Reviewing nanobody substitutions against a CDI immunity protein domain

This site asks a binder to handle two kinds of chemistry: glycine-rich strands that offer few side chains to grip, and acidic residues that are costly to take out of water without a polar partner. The target is a CDI immunity protein domain-containing protein from Burkholderiaceae, and the binder is a 122-residue nanobody. All structures and binding outcomes here are computed, and none has been measured.

Target sequence: MDYFKEAFGGFHPLFDQDAALKLALDVIFADHRLDDLISVISFEERVAGIGGEPGWIIEHREEFDEGWPQGSTFRSFVEPEVYPMENPEFYCDDKTFRRYVEAIANVYEVRHPERKQDLDRLKAALSGL

Starting nanobody: QVQLQESGGGLVQAGGSLRLSCAASGSGFFIIRMGWYRQAPGKEREFVATIAIGGRTNYADSVKGRFTISRDNAKNTVYLQMNSLKPEDTAVYYCAVKVLDLSSGYHIEYYWGQGTQVTVSS

Folding the sequences together gives this model.
């Protein structure tokens, strides 16, 4: 069920600056939460973020989100006490977020061809980034 | 649902201090970020300060060095300590909280308080 190695080449919680995003996406795809991911990408029903137990979130920057690095549009965060990581927070722009989601979605498609319709909807949502 | 209780506003002379509080109560949510915004008469609402779950704080340039945001995680309460107040700080101050809603499929939602008046006289 671990997508890290195939999608991203590995995961090193002590060094990876992008660890929070990798972990969140691994959980999202392991739990088949494609509809939720589409919703946060596209602001469907004004969903500006998703999360899960134990203790992770992905936020899509809204009009009222202040103090983010210049140019960033997505934030991933994990609770350090649940996921002991050196970098529990990762900000990125649309291009970077799309690249990560595409990488894990390609691995997911091979493992779950029965979900092609949902993956096509996800690809459509990503194309708007 | 999240309910917000703001307190601590009032009238103070320039150079004085006030401390605002905002407590979030209810069930089925996890707080991601809390913060303060303000709106003076005839002006648009503006950002004042935020504090994220990891403790990172951010301030508007106009309040840096005078205002301090802090959080009591056990009480789900955010505080804004306002020192060296100026007449230009006069506004309605709104608490805002961003939560992970556990009952809505773990979607992130924003809630606003009803506001508390701060008036700084010269």
């Amino acid at each position: 069920m671990d997508y890290f190695k195939e999608a991203f080449g590995g995961f090193h919680p002590l060094f990876d600056q992008d660890a929070a995003l990798k972990l969140a996406l691994d959980v999202i795809f392991a739990d088949h939460r494609l509809d939720d991911l589409i919703s946060v990408i596209s602001f469907e029903e004004r969903v500006a973020g998703i999360g899960g137990e134990p203790g992770w979130i992905i936020e899509h920057r809204e009009e009222f989100d202040e103090g983010w690095p210049q140019g960033s549009t997505f934030r991933s965060f994990v609770e350090p006490e649940v996921y002991p990581m050196e970098n529990p927070e990762f900000y990125c722009d649309d291009k970077t977020f799309r690249r990560y989601v595409e990488a894990i979605a390609n691995v997911y498609e091979v493992r779950h061809p029965e979900r092609k319709q949902d993956l096509d909807r996800l690809k459509a949502a990503l194309s708007g980034l | 649902q999240v309910q917000l209780q703001e307190s601590g506003g009032g009238l103070v002379q320039a150079g004085g201090s006030l401390r605002l509080s905002c407590a979030a109560s209810g069930s089925g949510f996890f707080i991601i970020r809390m913060g303060w915004y303000r709106q003076a008469p005839g002006k648009e609402r503006e950002f004042v300060a935020t504090i994220a779950i990891g403790g990172r704080t951010n301030y508007a340039d106009s309040v840096k060095g005078r205002f301090t945001i802090s959080r009591d995680n056990a009480k789900n309460t955010v505080y804004l300590q306002m020192n060296s107040l100026k007449p230009e700080d006069t506004a309605v101050y709104y608490c805002a909280v961003k939560v992970l809603d556990l009952s809505s499929g773990y979607h992130i939602e924003y809630y606003w308080g009803q506001g508390t008046q701060v008036t700084v006289s010269s």

Numbering is sequential along each chain and follows no antibody scheme. Substitutions are always in the nanobody, and each variant is compared with the parent sequence, meaning the best design so far. At the start, CDR3 pairs its backbone with target Gly49 and Gly51, while nanobody Arg33 and Lys98 form salt bridges with target Glu59 and Asp65.

The first variant combines L100G, G105F, Y106E and I108L in CDR3. Leu100 grazes target Ile50, Gly51 and Ile57, and the Gly105 backbone hydrogen-bonds to target Arg33. Tyr106 and Ile108 supply the backbone pairing and pack against that strand. This variant is predicted to bind worse, and has no reliable pose. Placing glutamate near target Glu53 could be unfavorable, but the substitutions cannot be judged separately.

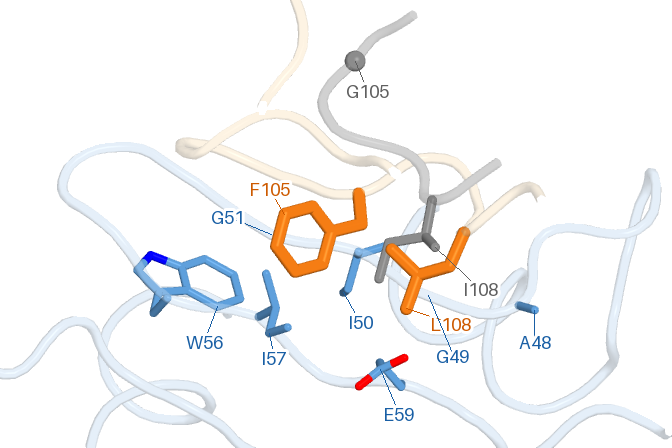
I108L and G105F laid onto the parent's pose near target Gly49, Gly51 and Ile57, with old side chains gray, new ones orange and target residues blue. In every panel, a dashed line is a polar contact in that particular model; some don't hold up in repeat predictions, and the text doesn't count them.

I108Q and Y110L change two CDR3 packing residues: Ile108 lies against target Gly49, Ile50 and Ile57, and Tyr110 against target Glu62. Against the parent sequence, predicted binding is weaker. No dependable complex emerges, though glutamine's polar amide plausibly suits that hydrophobic patch poorly.

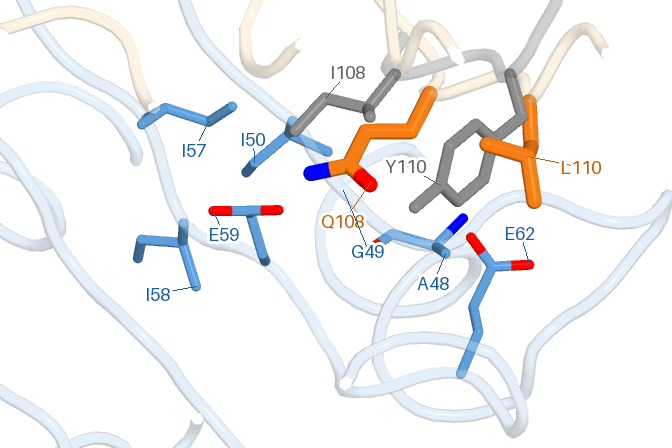
I108Q and Y110L with target Gly49, Ile50, Ile57 and Glu62.

Next come G54L and K98N. Gly54 in CDR2 has no consistent target contact, whereas Lys98 in CDR3 pairs with target Glu59 and Asp65. The computed verdict is an impaired binder. Its placement is uncertain, but short, neutral asparagine cannot replace those salt bridges. The added bulk at position 54 may also matter.

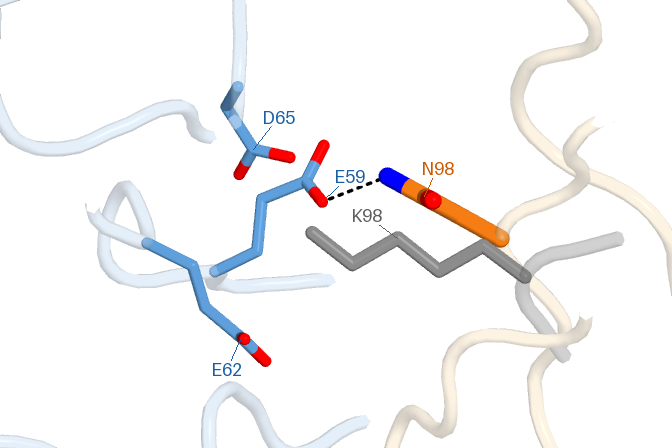
K98N with target Glu59, Glu62 and Asp65.

I32V, H107W and Y110R are tried together. Ile32 in CDR1 rests on target Ile57, His107 hydrogen-bonds to target Asp36 and touches target Val47, and Tyr110 meets target Glu62. By the model's reckoning, this is a weaker binder than the parent sequence. Without a trustworthy pose the cause stays open, but adding positive charge near an acid is not enough in this combination.

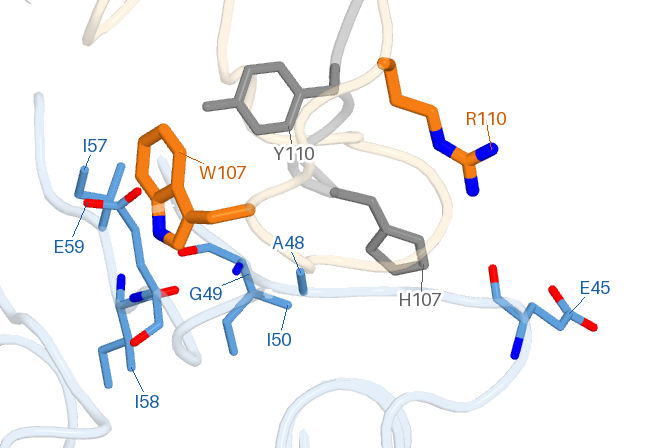
H107W and Y110R laid onto the parent's pose near target Glu45, Ala48, Gly49 and Glu59.

Another variant carries I32K, R56G, Y106F and Y110L. Ile32 contacts target Ile57, Arg56 in CDR2 forms a salt bridge with target Glu89, and the tyrosines cover target Gly51 to Glu53 and Glu62, respectively. In silico, affinity declines, and the nanobody finds no clear position. Losing the salt bridge and putting a charge against a hydrophobic residue are both possible causes.

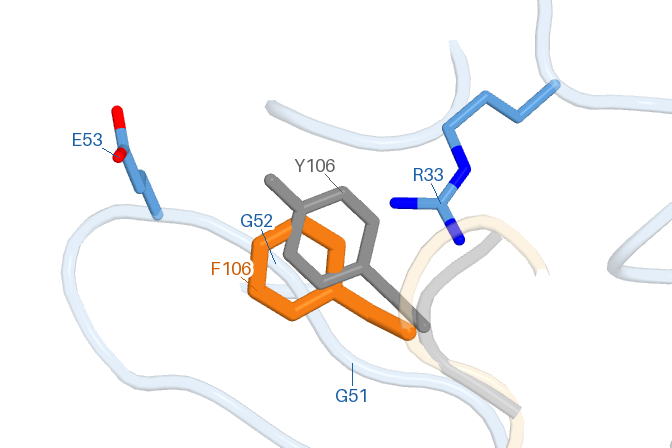
Y106F with target Arg33, Gly51, Gly52 and Glu53.

R33Y and E109K alter charges in CDR1 and CDR3. Nanobody Arg33 pairs with target Glu59 and Asp65 but also lies near the like charge of target Arg75. Glu109 has no regular partner on the target. The predicted effect on binding is unfavorable. The new contacts are unresolved, but arginine's salt bridges may be worth more than relief from the nearby repulsion.

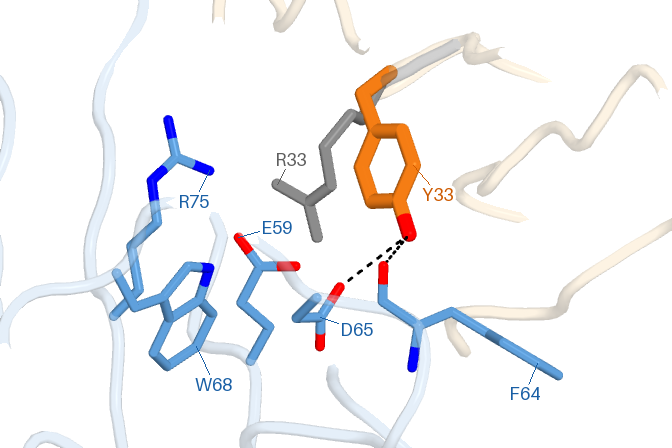
Nanobody R33Y with target Glu59, Asp65, Trp68 and Arg75.

F30L and I108L both preserve hydrophobic character. Phe30 in CDR1 makes no lasting target contact, while Ile108 sits on target Gly49, Ile50 and Ile57. The variant is expected to bind worse, with no convincing pose. Leucine lacks the beta branching that helps isoleucine favor an extended strand, so the backbone pairing may suffer.

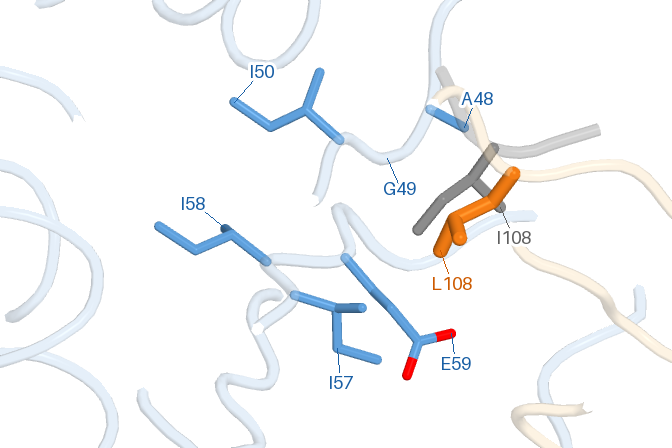
I108L with target Gly49, Ile50 and Ile57.

I53N and I108V change Ile53 in CDR2, which only brushes target Phe77, and Ile108, which pairs with target Gly49. Compared with the parent sequence, modelled binding is stronger, and both substitutions carry forward. Asn53 hydrogen-bonds to target Arg75 and packs against Phe77. Val108 keeps the backbone bond but gives up packing with target Ile50 and Ile57, and nanobody Phe30 now reaches Ile57. The gain may reflect the new hydrogen bond, a smaller residue that remains beta-branched, or both.

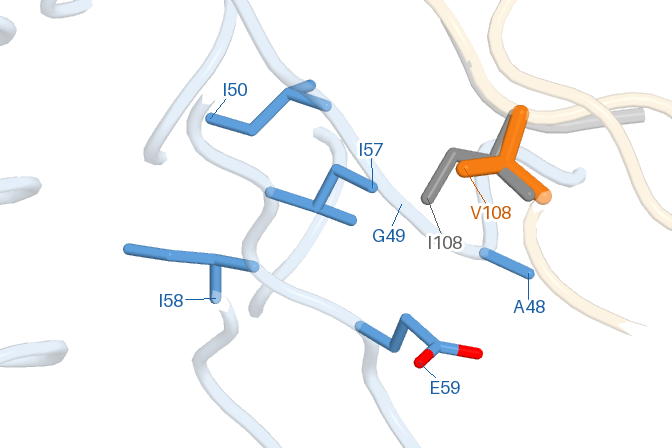
I108V with target Gly49, Ile50 and Ile57.

On this new parent sequence come F30L, R56P and G105F. Phe30 lies against target Ile57 and Glu79, Arg56 pairs with target Glu89, and the Gly105 backbone bonds to target Arg33. The prediction is an impaired binder. Leu30 retains only the Ile57 contact, while Pro56 and Phe105 merely skim their predecessors' partners. The lost salt bridge and hydrogen bond probably contribute.

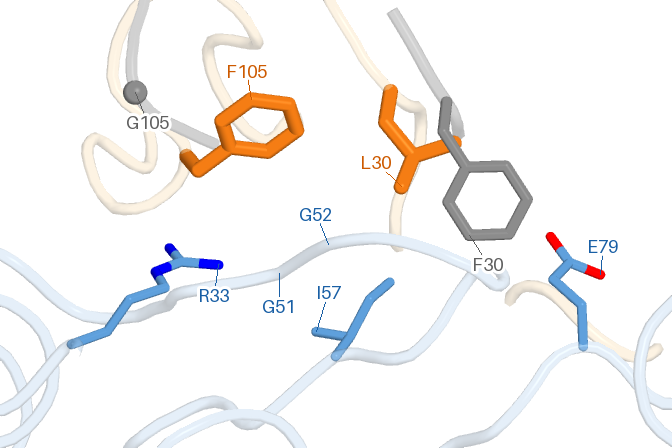
G105F and F30L with target Arg33, Ile57 and Glu79.

I32M and N53Y replace Ile32, which leans on target Ile57, and Asn53, which engages target Arg75 and Phe77. The model rates this a far weaker binder than the parent sequence and cannot place it reliably. Tyrosine may be too large to reproduce asparagine's hydrogen bond, and flexible methionine may pack less well than isoleucine.

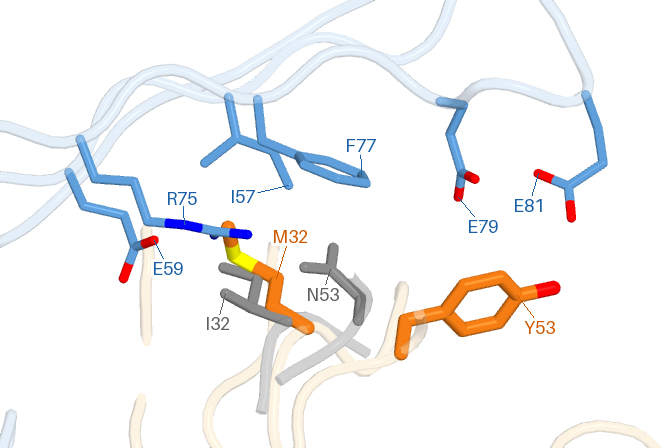
I32M and N53Y laid onto the parent's pose near target Ile57, Arg75 and Phe77.

G54A and Y106W each add bulk. Gly54 now lightly touches target Arg75 and Phe77, and Tyr106 pairs with the target Gly51 backbone while covering Gly51 and Gly52. Computed affinity is about on par with the parent sequence, so neither is kept. Ala54 packs against target Phe77 and Glu89, and Trp106 keeps the backbone bond and extends to target Glu53. However, framework Tyr37 loses its packing with target Phe64, which may offset those additions.

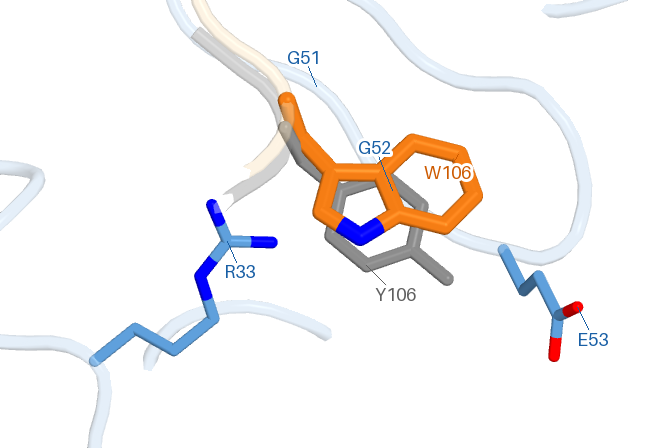
Y106W with target Gly51, Gly52 and Glu53.

The next variant combines F30L, K98Q, L100W and Y106H. Phe30 contacts target Ile57 and Glu79, and Lys98 bridges to target Glu59, Glu62 and Asp65. Leu100 rests on target Ile50 and Gly51, with Tyr106 along the same strand. The predicted effect is strongly unfavorable, and no credible pose results. As with K98N, removing the charge that faces the acidic cluster is a likely cost, although tryptophan could also crowd the strand.

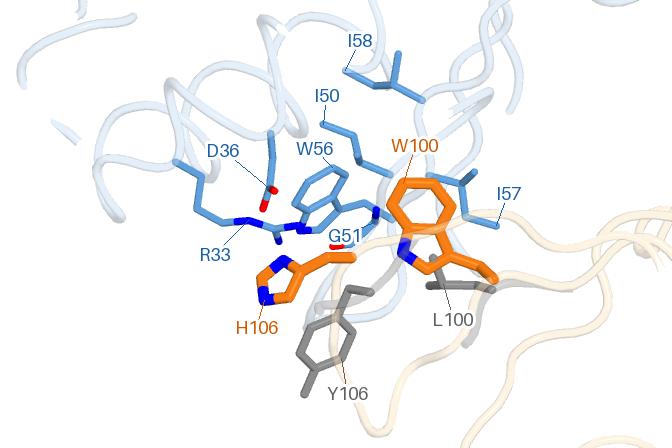
L100W and Y106H laid onto the parent's pose near target Ile50, Gly51 and Ile57.

F30L is then combined with N58H, Y106G and H107L. Phe30 touches target Ile57 and Glu79, and Asn58 in CDR2 touches target Gly67. Tyr106 covers target Gly51 and Gly52, and His107 engages target Asp36 and Val47. This variant is predicted to bind better and becomes the parent sequence. His58 spans target Glu66 and Gly67, while Gly106 keeps the backbone pairing with Gly51 and adds a backbone bond to target Arg33. Leu107 holds Val47 without the Asp36 bond, Leu30 only grazes target Gly55, and framework Trp112 loses contact with target Phe64. The ring at position 106 thus appears dispensable here, though no single substitution can take the credit.

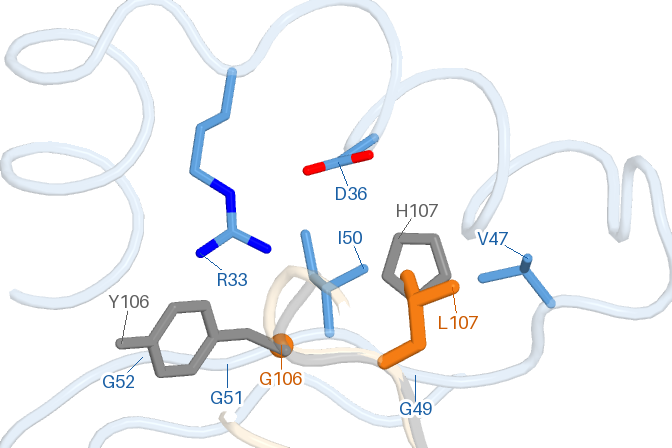
Y106G and H107L with target Arg33, Asp36, Val47 and Gly51.

L30W, G106D, V108L and Y110G follow. Leu30 sits at the edge of target Gly55, and Gly106 and Val108 pair with the target strand. Tyr110 now packs against target Phe64 and hydrogen-bonds to target Asp65. Relative to the parent sequence, predicted binding is far weaker, with no settled pose. Removing the tyrosine side chain and disturbing the strand pairing are plausible reasons.

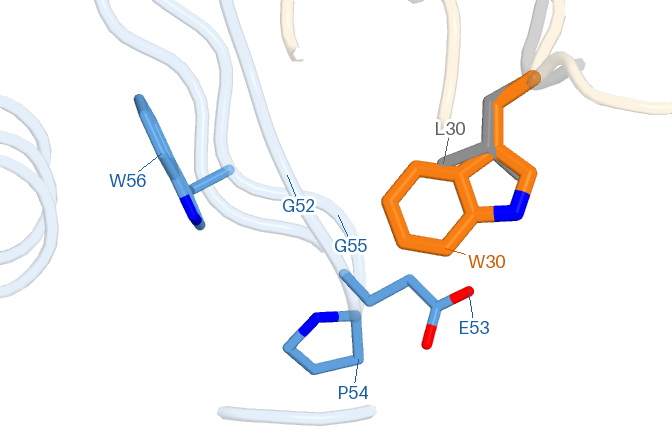
L30W laid onto the parent's pose near target Glu53, Pro54 and Gly55.

L30R, A52N and L100Y change a residue in each CDR. Leu30 brushes target Gly55, Ala52 brushes target Arg75, and Leu100 lies on target Gly51. The computed verdict is a greatly improved binder, and all three are kept. Arg30 forms a salt bridge with target Glu53 and hydrogen-bonds to the target Pro54 backbone. Asn52 bonds to target Glu89, and Tyr100 packs against target Gly51 and Ile57 while bonding to target Glu79. Framework Trp112 also regains target Phe64. Each new side chain gives an acid a polar partner, which probably underlies their joint gain.

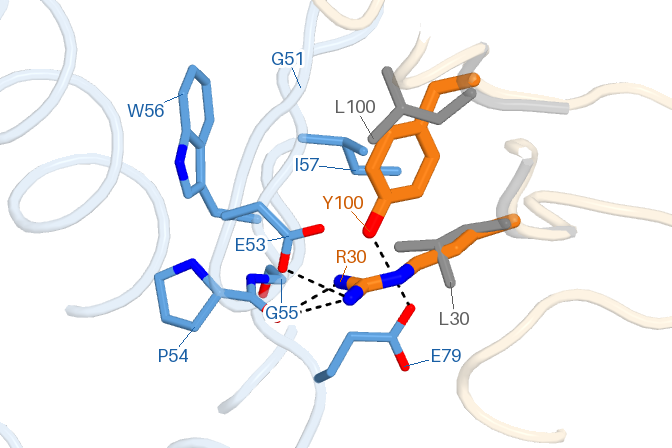
L100Y and L30R with target Gly51, Glu53, Pro54, Ile57 and Glu79.

This variant is the best design overall and is predicted to bind far better than the start. It carries F30R, A52N, I53N, N58H, L100Y, Y106G, H107L and I108V.

Final nanobody: QVQLQESGGGLVQAGGSLRLSCAASGSGFRIIRMGWYRQAPGKEREFVATINNGGRTHYADSVKGRFTISRDNAKNTVYLQMNSLKPEDTAVYYCAVKVYDLSSGGLVEYYWGQGTQVTVSS

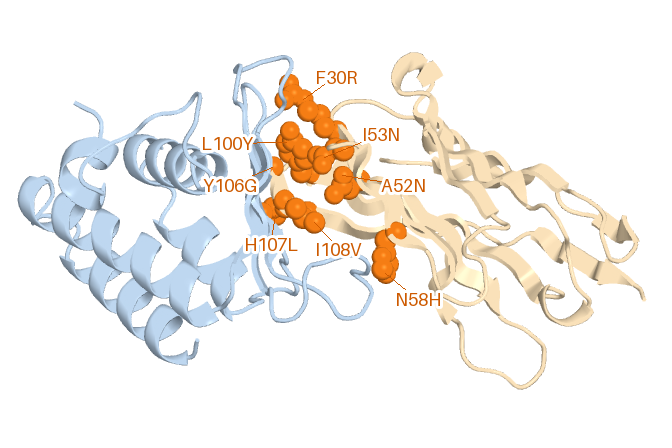
The whole final complex, with the target pale blue, the nanobody pale orange and side chains that differ from the start as orange spheres.

The predictions favor a binder that pairs its backbone with the target's glycine-rich strand and supplies partners for the surrounding acids. In CDR3, Gly106 and Val108 pair with target Gly51 and Gly49, Gly105 offers its backbone to target Arg33, and Leu107 covers target Val47. Positive side chains are favored at nanobody position 30 for target Glu53, at 33 and 98 for the cluster around target Glu59 and Asp65, and at 56 for target Glu89. Small amides at 52 and 53 suit target Glu89 and Arg75. Tyrosines at 100 and 110 combine packing with hydrogen bonding, Ile32 gives target Ile57 a hydrophobic partner, and nanobody Tyr37, Phe47, His58 and Trp112 hold the target loop from Phe64 to Gly67.

The predictions disfavor variants that remove the positive charge at nanobody positions 33, 56 or 98, replace Ile32 or Tyr110, or introduce phenylalanine at 105, an acid at 106, or leucine or glutamine at 108. Because every substitution is tested alongside others, each of these preferences remains an inference.